Edits to an antibody Fv directed at a bacterial PTS EIIB domain

The target is a PTS EIIB type-3 domain-containing protein from Bacilli, possibly a single domain of it: MNPEEEKRILFICTAGITSGILVKNVQKAAEERGVVIHVYSAPAIIAEQILQNQEIDGLMIGPQSEYEVARLKDFLNVKGIPYKLIRKEDYETFDGEAVLTDILHFFE

The starting binder is an antibody Fv: VH: EVQLVESGGGLVQPGGSLRLSCAASGFTVKEYTMSWVRQAPGKGLEWVATIGVIGNRKYYLDSVKGRFTISRDSSKNTLYLQMNSLRAEDTAVYYCAPDSKYGFKYWGQGTLVTVSS VL: DIQMTQSPSSLSASVGDRVTITCKASQNINDRVAWYQQKPGKAPKTLIYLATNLETGVPSRFSGSGSGTDFTLTISSLQPEDFATYFCLQHYSTPLTFGQGTKVEIK

Structure prediction before any mutation:
Amino acid sequence: MNPEEEKRILFICTAGITSGILVKNVQKAAEERGVVIHVYSAPAIIAEQILQNQEIDGLMIGPQSEYEVARLKDFLNVKGIPYKLIRKEDYETFDGEAVLTDILHFFE
Amino acid sequence: EVQLVESGGGLVQPGGSLRLSCAASGFTVKEYTMSWVRQAPGKGLEWVATIGVIGNRKYYLDSVKGRFTISRDSSKNTLYLQMNSLRAEDTAVYYCAPDSKYGFKYWGQGTLVTVSS
Amino acid sequence: DIQMTQSPSSLSASVGDRVTITCKASQNINDRVAWYQQKPGKAPKTLIYLATNLETGVPSRFSGSGSGTDFTLTISSLQPEDFATYFCLQHYSTPLTFGQGTKVEIK
């Protein structure tokens, strides 16, 4: 309800319709709970450019993009950006509720 | 099934204190933005307080700021409203409700607070 | 703070009448308006969310319109169960504010 308090959550996933469905389900779950976040995805190949050029409050990483964690870890830790690898089961079932619960832990 | 049960209302003198409880089932209170809304007898609806999910941010109606505290206990799945320094104008039925982009979808039955000498 | 001015404060109508209730916001609140129905001794019930969307289970004779500052709740053909008090809510920003209510009574 106060837009200036919106948290921005980036998903880095293998490109495709699958990541779009999960992101939409996470955003829908947030809206139903009154959680003020903006969730979107990008391919892992451009994730570093986004993280350098935009303010991101949390990062979710698709299970197929696990190797990107090692490459980004030092940058994320220096910037203080919390991150988590999405559980394979949650990714494969498009479980927006479970993924939102993980996102909320970033801000506890 | 979503259920909300308010309790803790009663008769209290001006300057007194009460703690309202809202026991919730069918959802996890800590994962939802929660609000208190009140209605004085024969009057309209008035928003009182909100507790958000991220950072547990709290928002209050100006006339209750400093006197009322919204909080929750995750282990009991319960929302609270601690009301101190009560005044006659705080007399109302108090409702709790999850608060979302879509407004207040679910409401409890309310609990009556009467502040009278 | 955003003020919601609701009108009329009361009206008398017969079964079958078309009823129109308005809310005016003191500033642009986009579509962040909800409409509620309240019967004596009961908690409010959601009719309309985001200005125009009908809540699940609400009869299609109810509709909402407007955006920005001027919002309308319409009951196309009033039924006996529709005699109640109606409120608008802005949920654009805190403090959240309700209109003062419209009591719809039997003529």

Heavy- and light-chain residues carry the prefixes H: and L: and are numbered sequentially along each chain, while target residues have no prefix. All structures and changes in binding are computed predictions, unconfirmed by measurement.

The site includes a helix end (Glu31 to Arg33), the following loop (Gly34 and Val35), Leu104 and Phe107 on the C-terminal helix, and the N-terminal stretch from Met1 to Lys7. Each step edits the best design so far, called the reference.

The first step is H:E31D/H:R57K. H:Glu31 in CDR-H1 forms a salt bridge with Arg33, and H:Arg57 in CDR-H2 forms one with Glu5. The predicted verdict is stabilizing for binding, and the variant becomes the reference. The shorter H:Asp31 only grazes Arg33, while H:Lys57 rests against Glu5. Neither salt bridge appears in this model, so the contacts do not explain the gain, and neither edit can be credited alone.

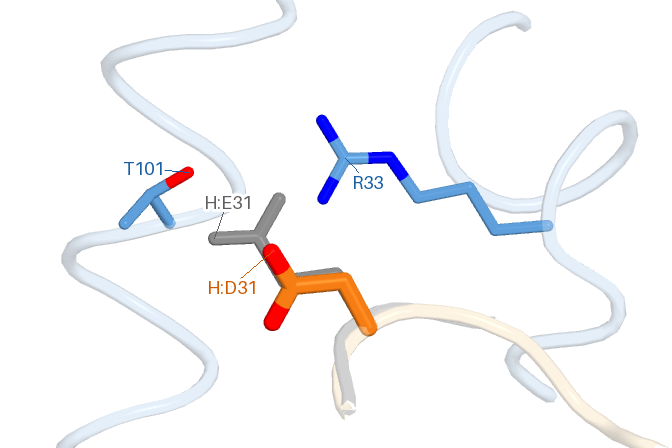
H:E31D near target Arg33 and Thr101, with the old side chain gray, the new one orange and target residues blue. In every panel, a dashed line is a polar contact in that particular model; the text counts only contacts that most of the models share.

H:K101Y changes a CDR-H3 lysine that meets Glu31 through packing, a salt bridge and a backbone hydrogen bond. If tested, it is expected to come out ahead of the reference, and it is carried forward. The tyrosine keeps the packing and backbone bond, H:Tyr102 gains a hydrogen bond to Glu31, and H:Ile54 reaches Leu104. A broad ring may serve better here than a flexible side chain in an exposed ion pair.

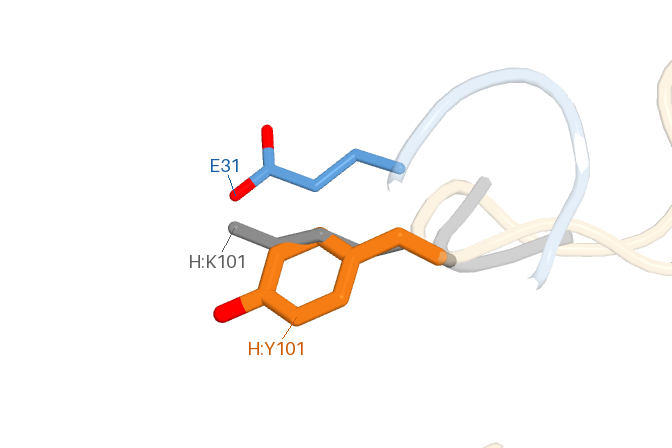
H:K101Y beside target Glu31.

H:Y102E replaces the neighboring tyrosine, which hydrogen-bonds to Glu31 and lies against both Glu31 and Glu32. The edit seems to hurt predicted binding and is dropped. H:Glu102 makes no lasting contact, probably because it lacks the ring's packing surface and brings negative charge toward two acidic residues.

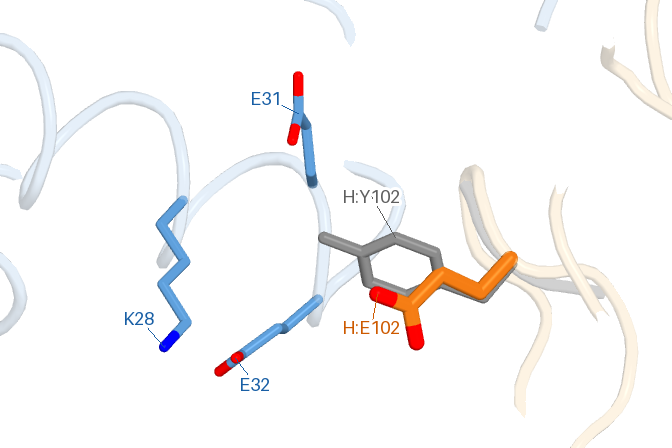
H:Y102E with target Lys28, Glu31 and Glu32.

H:D99K reverses the charge of a CDR-H3 residue that leans on Met1. Modelled binding is roughly preserved, and the reference stands. The lysine also leans on Met1, as H:Tyr59 now does, while H:Tyr102 loses Glu32. The sign of the charge appears to matter little beside this methionine.

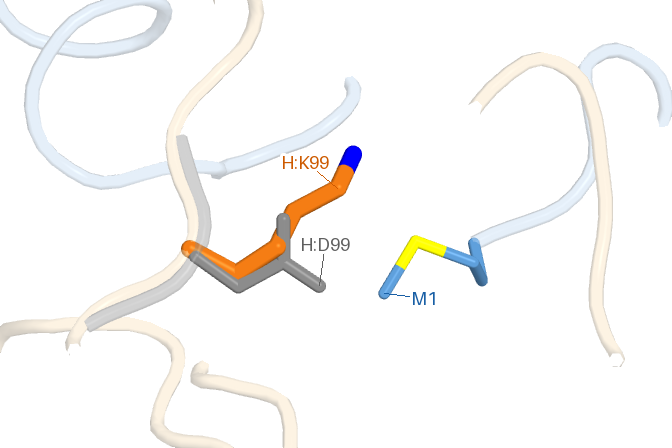
H:D99K beside target Met1.

H:Y32D/H:I54T alters a tyrosine lying against Arg33 and an isoleucine nestled among Lys7, Val35, Leu104 and Phe107. Predicted affinity falls sharply relative to the reference, and the pair is discarded. The variant cannot be placed on the target with confidence. Both edits trade packing surface for smaller, more polar groups, a plausible cause, though their shares cannot be separated.

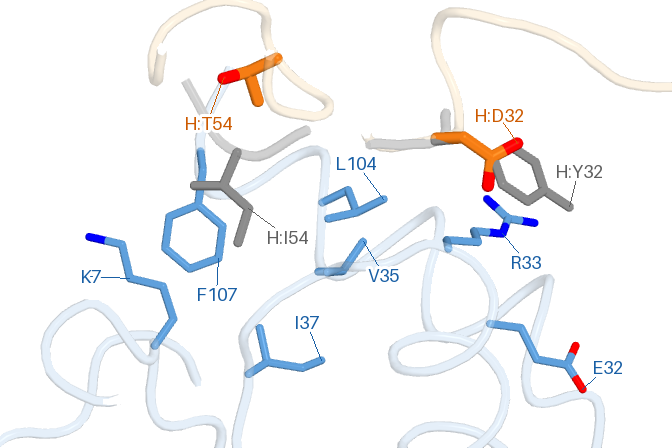
H:Y32D/H:I54T laid onto the reference pose, with target residues including Arg33, Val35, Leu104 and Phe107.

H:G55R/H:Y59H lies in CDR-H2, where H:Gly55 hardly reaches Phe107 and H:Tyr59 touches and hydrogen-bonds to Glu5. The pair is computed to stabilize binding and enters the reference. H:Arg55 lies against Phe107 and bonds to its backbone, despite the like charge of Lys7 nearby. H:His59 hydrogen-bonds to both Asn2 and Glu5, and L:Thr94 now touches Asn2, although H:Lys57 loses a salt bridge to Glu5 that the previous reference showed. New anchors near both ends of the target chain may outweigh these costs, with either edit or both responsible.

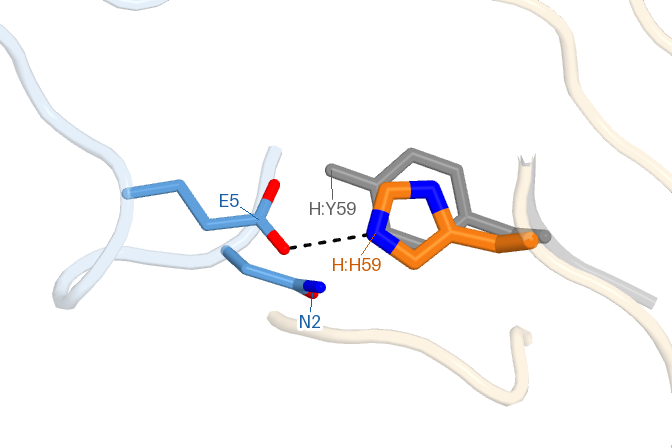
H:Y59H with target Asn2 and Glu5.

H:I54V/L:T94L trims the isoleucine touching Lys7, Val35 and Phe107 and replaces a CDR-L3 threonine that hydrogen-bonds to Asn2. It is expected to finish far behind the reference and is not kept. H:Val54 no longer reaches Val35, L:Leu94 touches Asn2 without hydrogen bonds, and L:Tyr92 loses its contact with Pro3. Poorer hydrophobic filling, a looser hold on the N-terminus, or both could account for the loss.

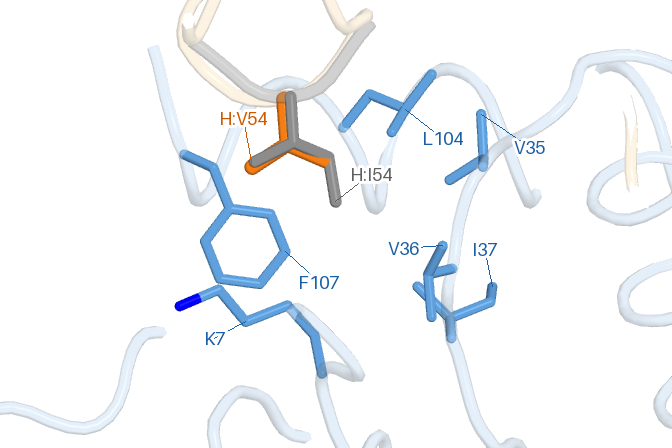
H:I54V among target Lys7, Val35, Leu104 and Phe107.

H:D31Y enlarges the aspartate that grazes Arg33. The edit looks binding-neutral in the prediction, so the aspartate stays. The tyrosine does settle against Arg33, but the added contact brings no evident benefit, suggesting a tolerant position at the rim.

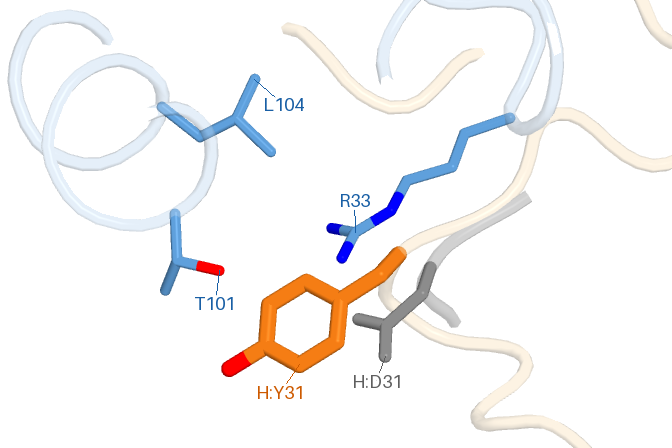
H:D31Y with target Arg33, Thr101 and Leu104.

H:D99L returns to the aspartate against Met1. Computed binding is enhanced, and the leucine joins the reference. Met1 remains its only partner, so the gain probably reflects better-matched chemistry. Aspartate and lysine both put a charge beside the methionine and fare alike, whereas leucine offers a nonpolar surface with no charge to strip of water.

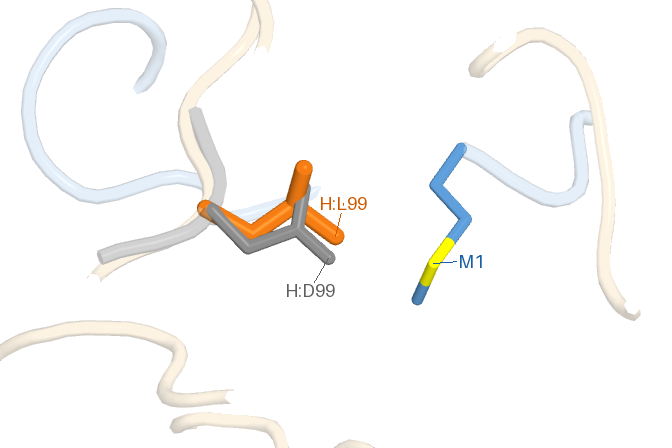
H:D99L beside target Met1.

H:T33Y changes a CDR-H1 threonine that shares a backbone hydrogen bond with Arg33, rests on Gly34 and bonds to the Gly34 backbone. Predicted affinity drops far below that of the reference, and the threonine is retained. No reliable pose emerges. The threonine sits close against the target's main chain, where a tyrosine ring probably has no room.

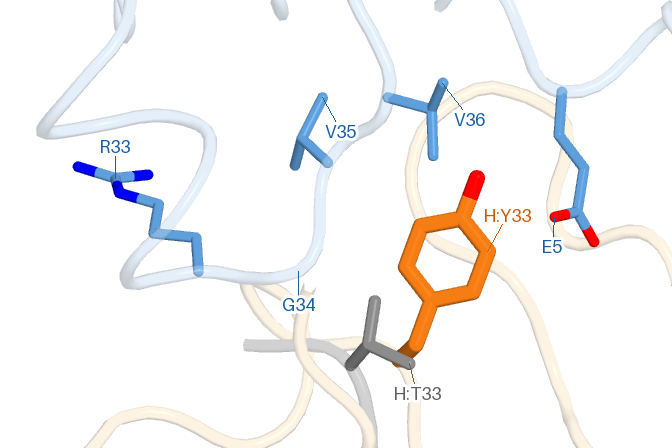
H:T33Y with target Arg33, Gly34 and Val35.

H:R55G/H:K57R restores two starting residues, replacing the arginine on Phe107 and a lysine that now only brushes Glu5. The modelled effect on binding is strongly destabilizing, and the reference is unchanged. H:Gly55 has no stable partner. H:Arg57 touches Glu5 and H:Ile54 regains Leu104, but L:Thr94 loses its hydrogen bonds to Asn2 and L:Tyr92 leaves Pro3. Losing the Phe107 anchor is a likely contributor, though the edit at H:57 may also matter.

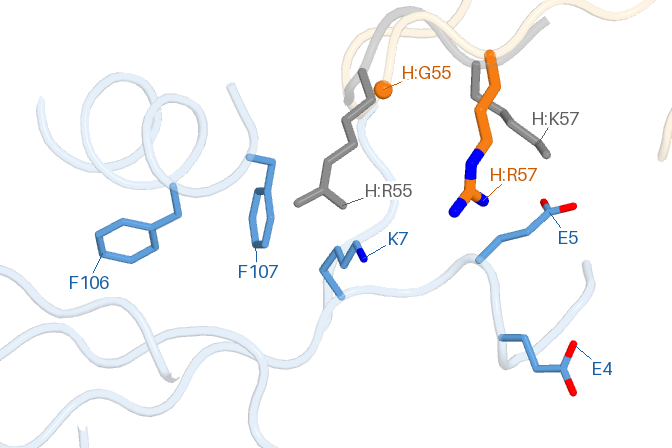
H:R55G/H:K57R with target Glu5, Lys7 and Phe107.

H:Y101K/L:T94Y replaces the tyrosine on Glu31 and the threonine bonded to Asn2. This variant is predicted to trail the reference and is set aside. H:Lys101 recovers the salt bridge with Glu31, but L:Tyr94 finds no steady partner. The contacts of H:His59 with Asn2, L:Tyr92 with Pro3 and H:Tyr32 with Glu32 also disappear. The result agrees with the earlier preference for tyrosine at H:101, although the disturbed N-terminal contacts could explain it too.

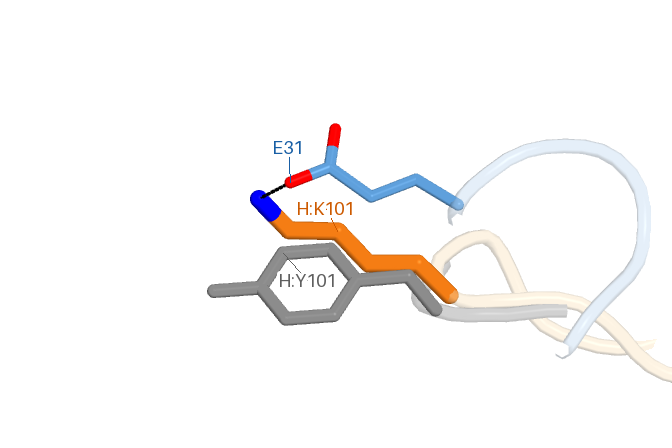
H:Y101K beside target Glu31.

L:S93N changes a CDR-L3 serine in glancing contact with Met1 and Asn2. It appears neutral for predicted binding and is not adopted. The asparagine bonds to the Asn2 backbone, and H:Ile54 touches Leu104. An exposed hydrogen bond may do little more than replace one made with water.

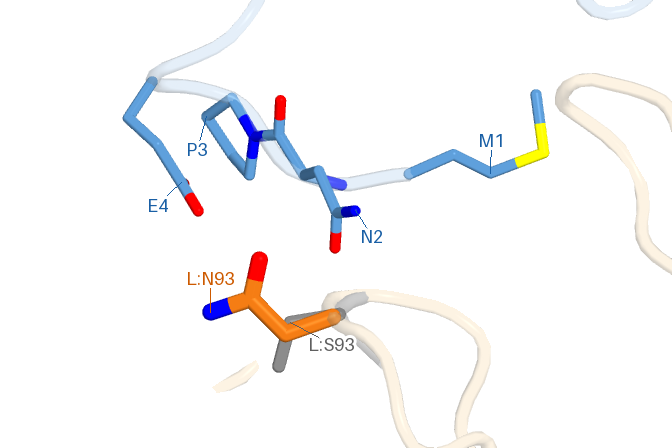
L:S93N with target Met1, Asn2, Pro3 and Glu4.

H:Y32V/H:K57R edits the tyrosine spanning Glu32 and Arg33 together with the lysine brushing Glu5. Modelled binding is greatly diminished, and both edits are dropped. H:Val32 scarcely reaches Arg33, and H:Arg57 rests on Glu5. L:Tyr92 again loses Pro3, and L:Thr94 loses its backbone bond to Asn2. Both variants that remove the ring at H:32 fare much worse, but so do both that restore H:Arg57, and neither change is isolated.

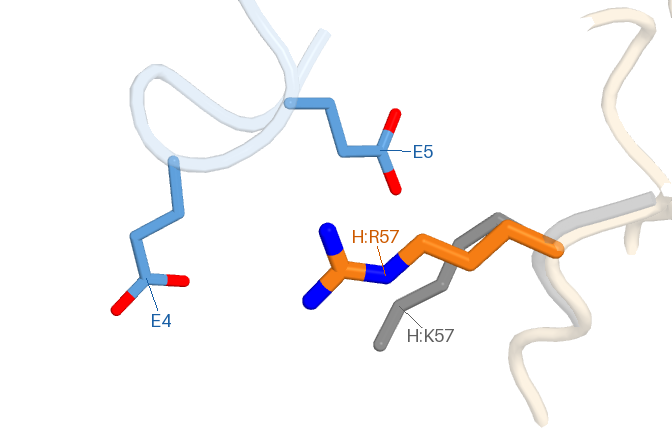
H:K57R with target Glu4 and Glu5.

H:T50I changes a CDR-H2 threonine with no persistent target contact. Predicted affinity decreases relative to the reference, so the threonine remains. The isoleucine makes no lasting contact either, and L:Tyr92 loses Pro3. The effect is presumably indirect, and the contacts leave its cause unclear.

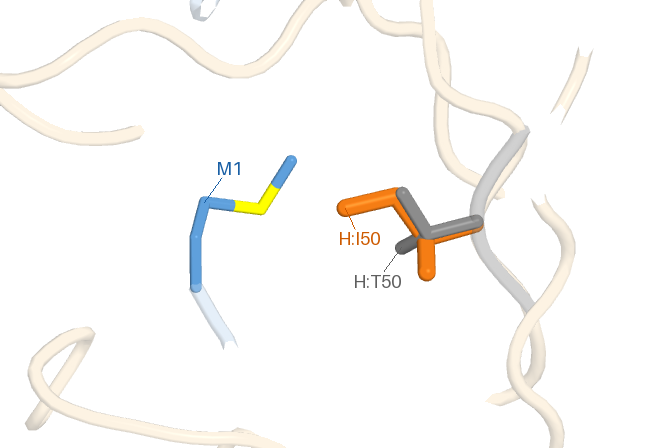
H:T50I near target Met1.

The best design carries H:E31D/H:G55R/H:R57K/H:Y59H/H:D99L/H:K101Y with the light chain unchanged. It is predicted to bind far better than the start, with a confidently modelled interface.

Its sequence is: VH: EVQLVESGGGLVQPGGSLRLSCAASGFTVKDYTMSWVRQAPGKGLEWVATIGVIRNKKHYLDSVKGRFTISRDSSKNTLYLQMNSLRAEDTAVYYCAPLSYYGFKYWGQGTLVTVSS VL: DIQMTQSPSSLSASVGDRVTITCKASQNINDRVAWYQQKPGKAPKTLIYLATNLETGVPSRFSGSGSGTDFTLTISSLQPEDFATYFCLQHYSTPLTFGQGTKVEIK

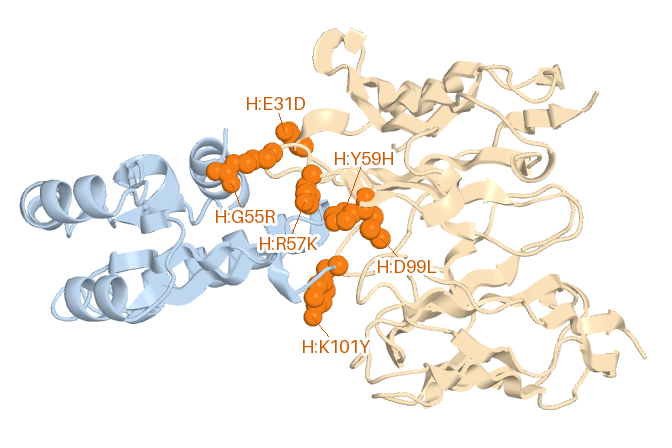
The whole final complex, with the target pale blue, the binder pale orange and side chains that differ from the start as orange spheres.

Against this target, the predictions favor close packing and well-placed hydrogen bonds over additional salt bridges. Single edits give the clearest support to tyrosines at H:101 and H:102 along Glu31 and Glu32, nonpolar leucine at H:99 against Met1, and a compact threonine at H:33 against the Arg33 and Gly34 backbone. Paired edits suggest, less certainly, a ring at H:32, isoleucine at H:54 on the Val35 and Phe107 patch, and arginine at H:55 on Phe107, with lysine at H:57. They also favor modestly sized hydrogen-bonding side chains at H:59 and L:94 to hold Asn2 and Glu5.

The predictions argue against bulk at H:33, an acid at H:102, a charge at H:99, isoleucine at H:50, and smaller side chains at H:32 or H:54. Extra contacts from H:31 and L:93 bring no computed gain.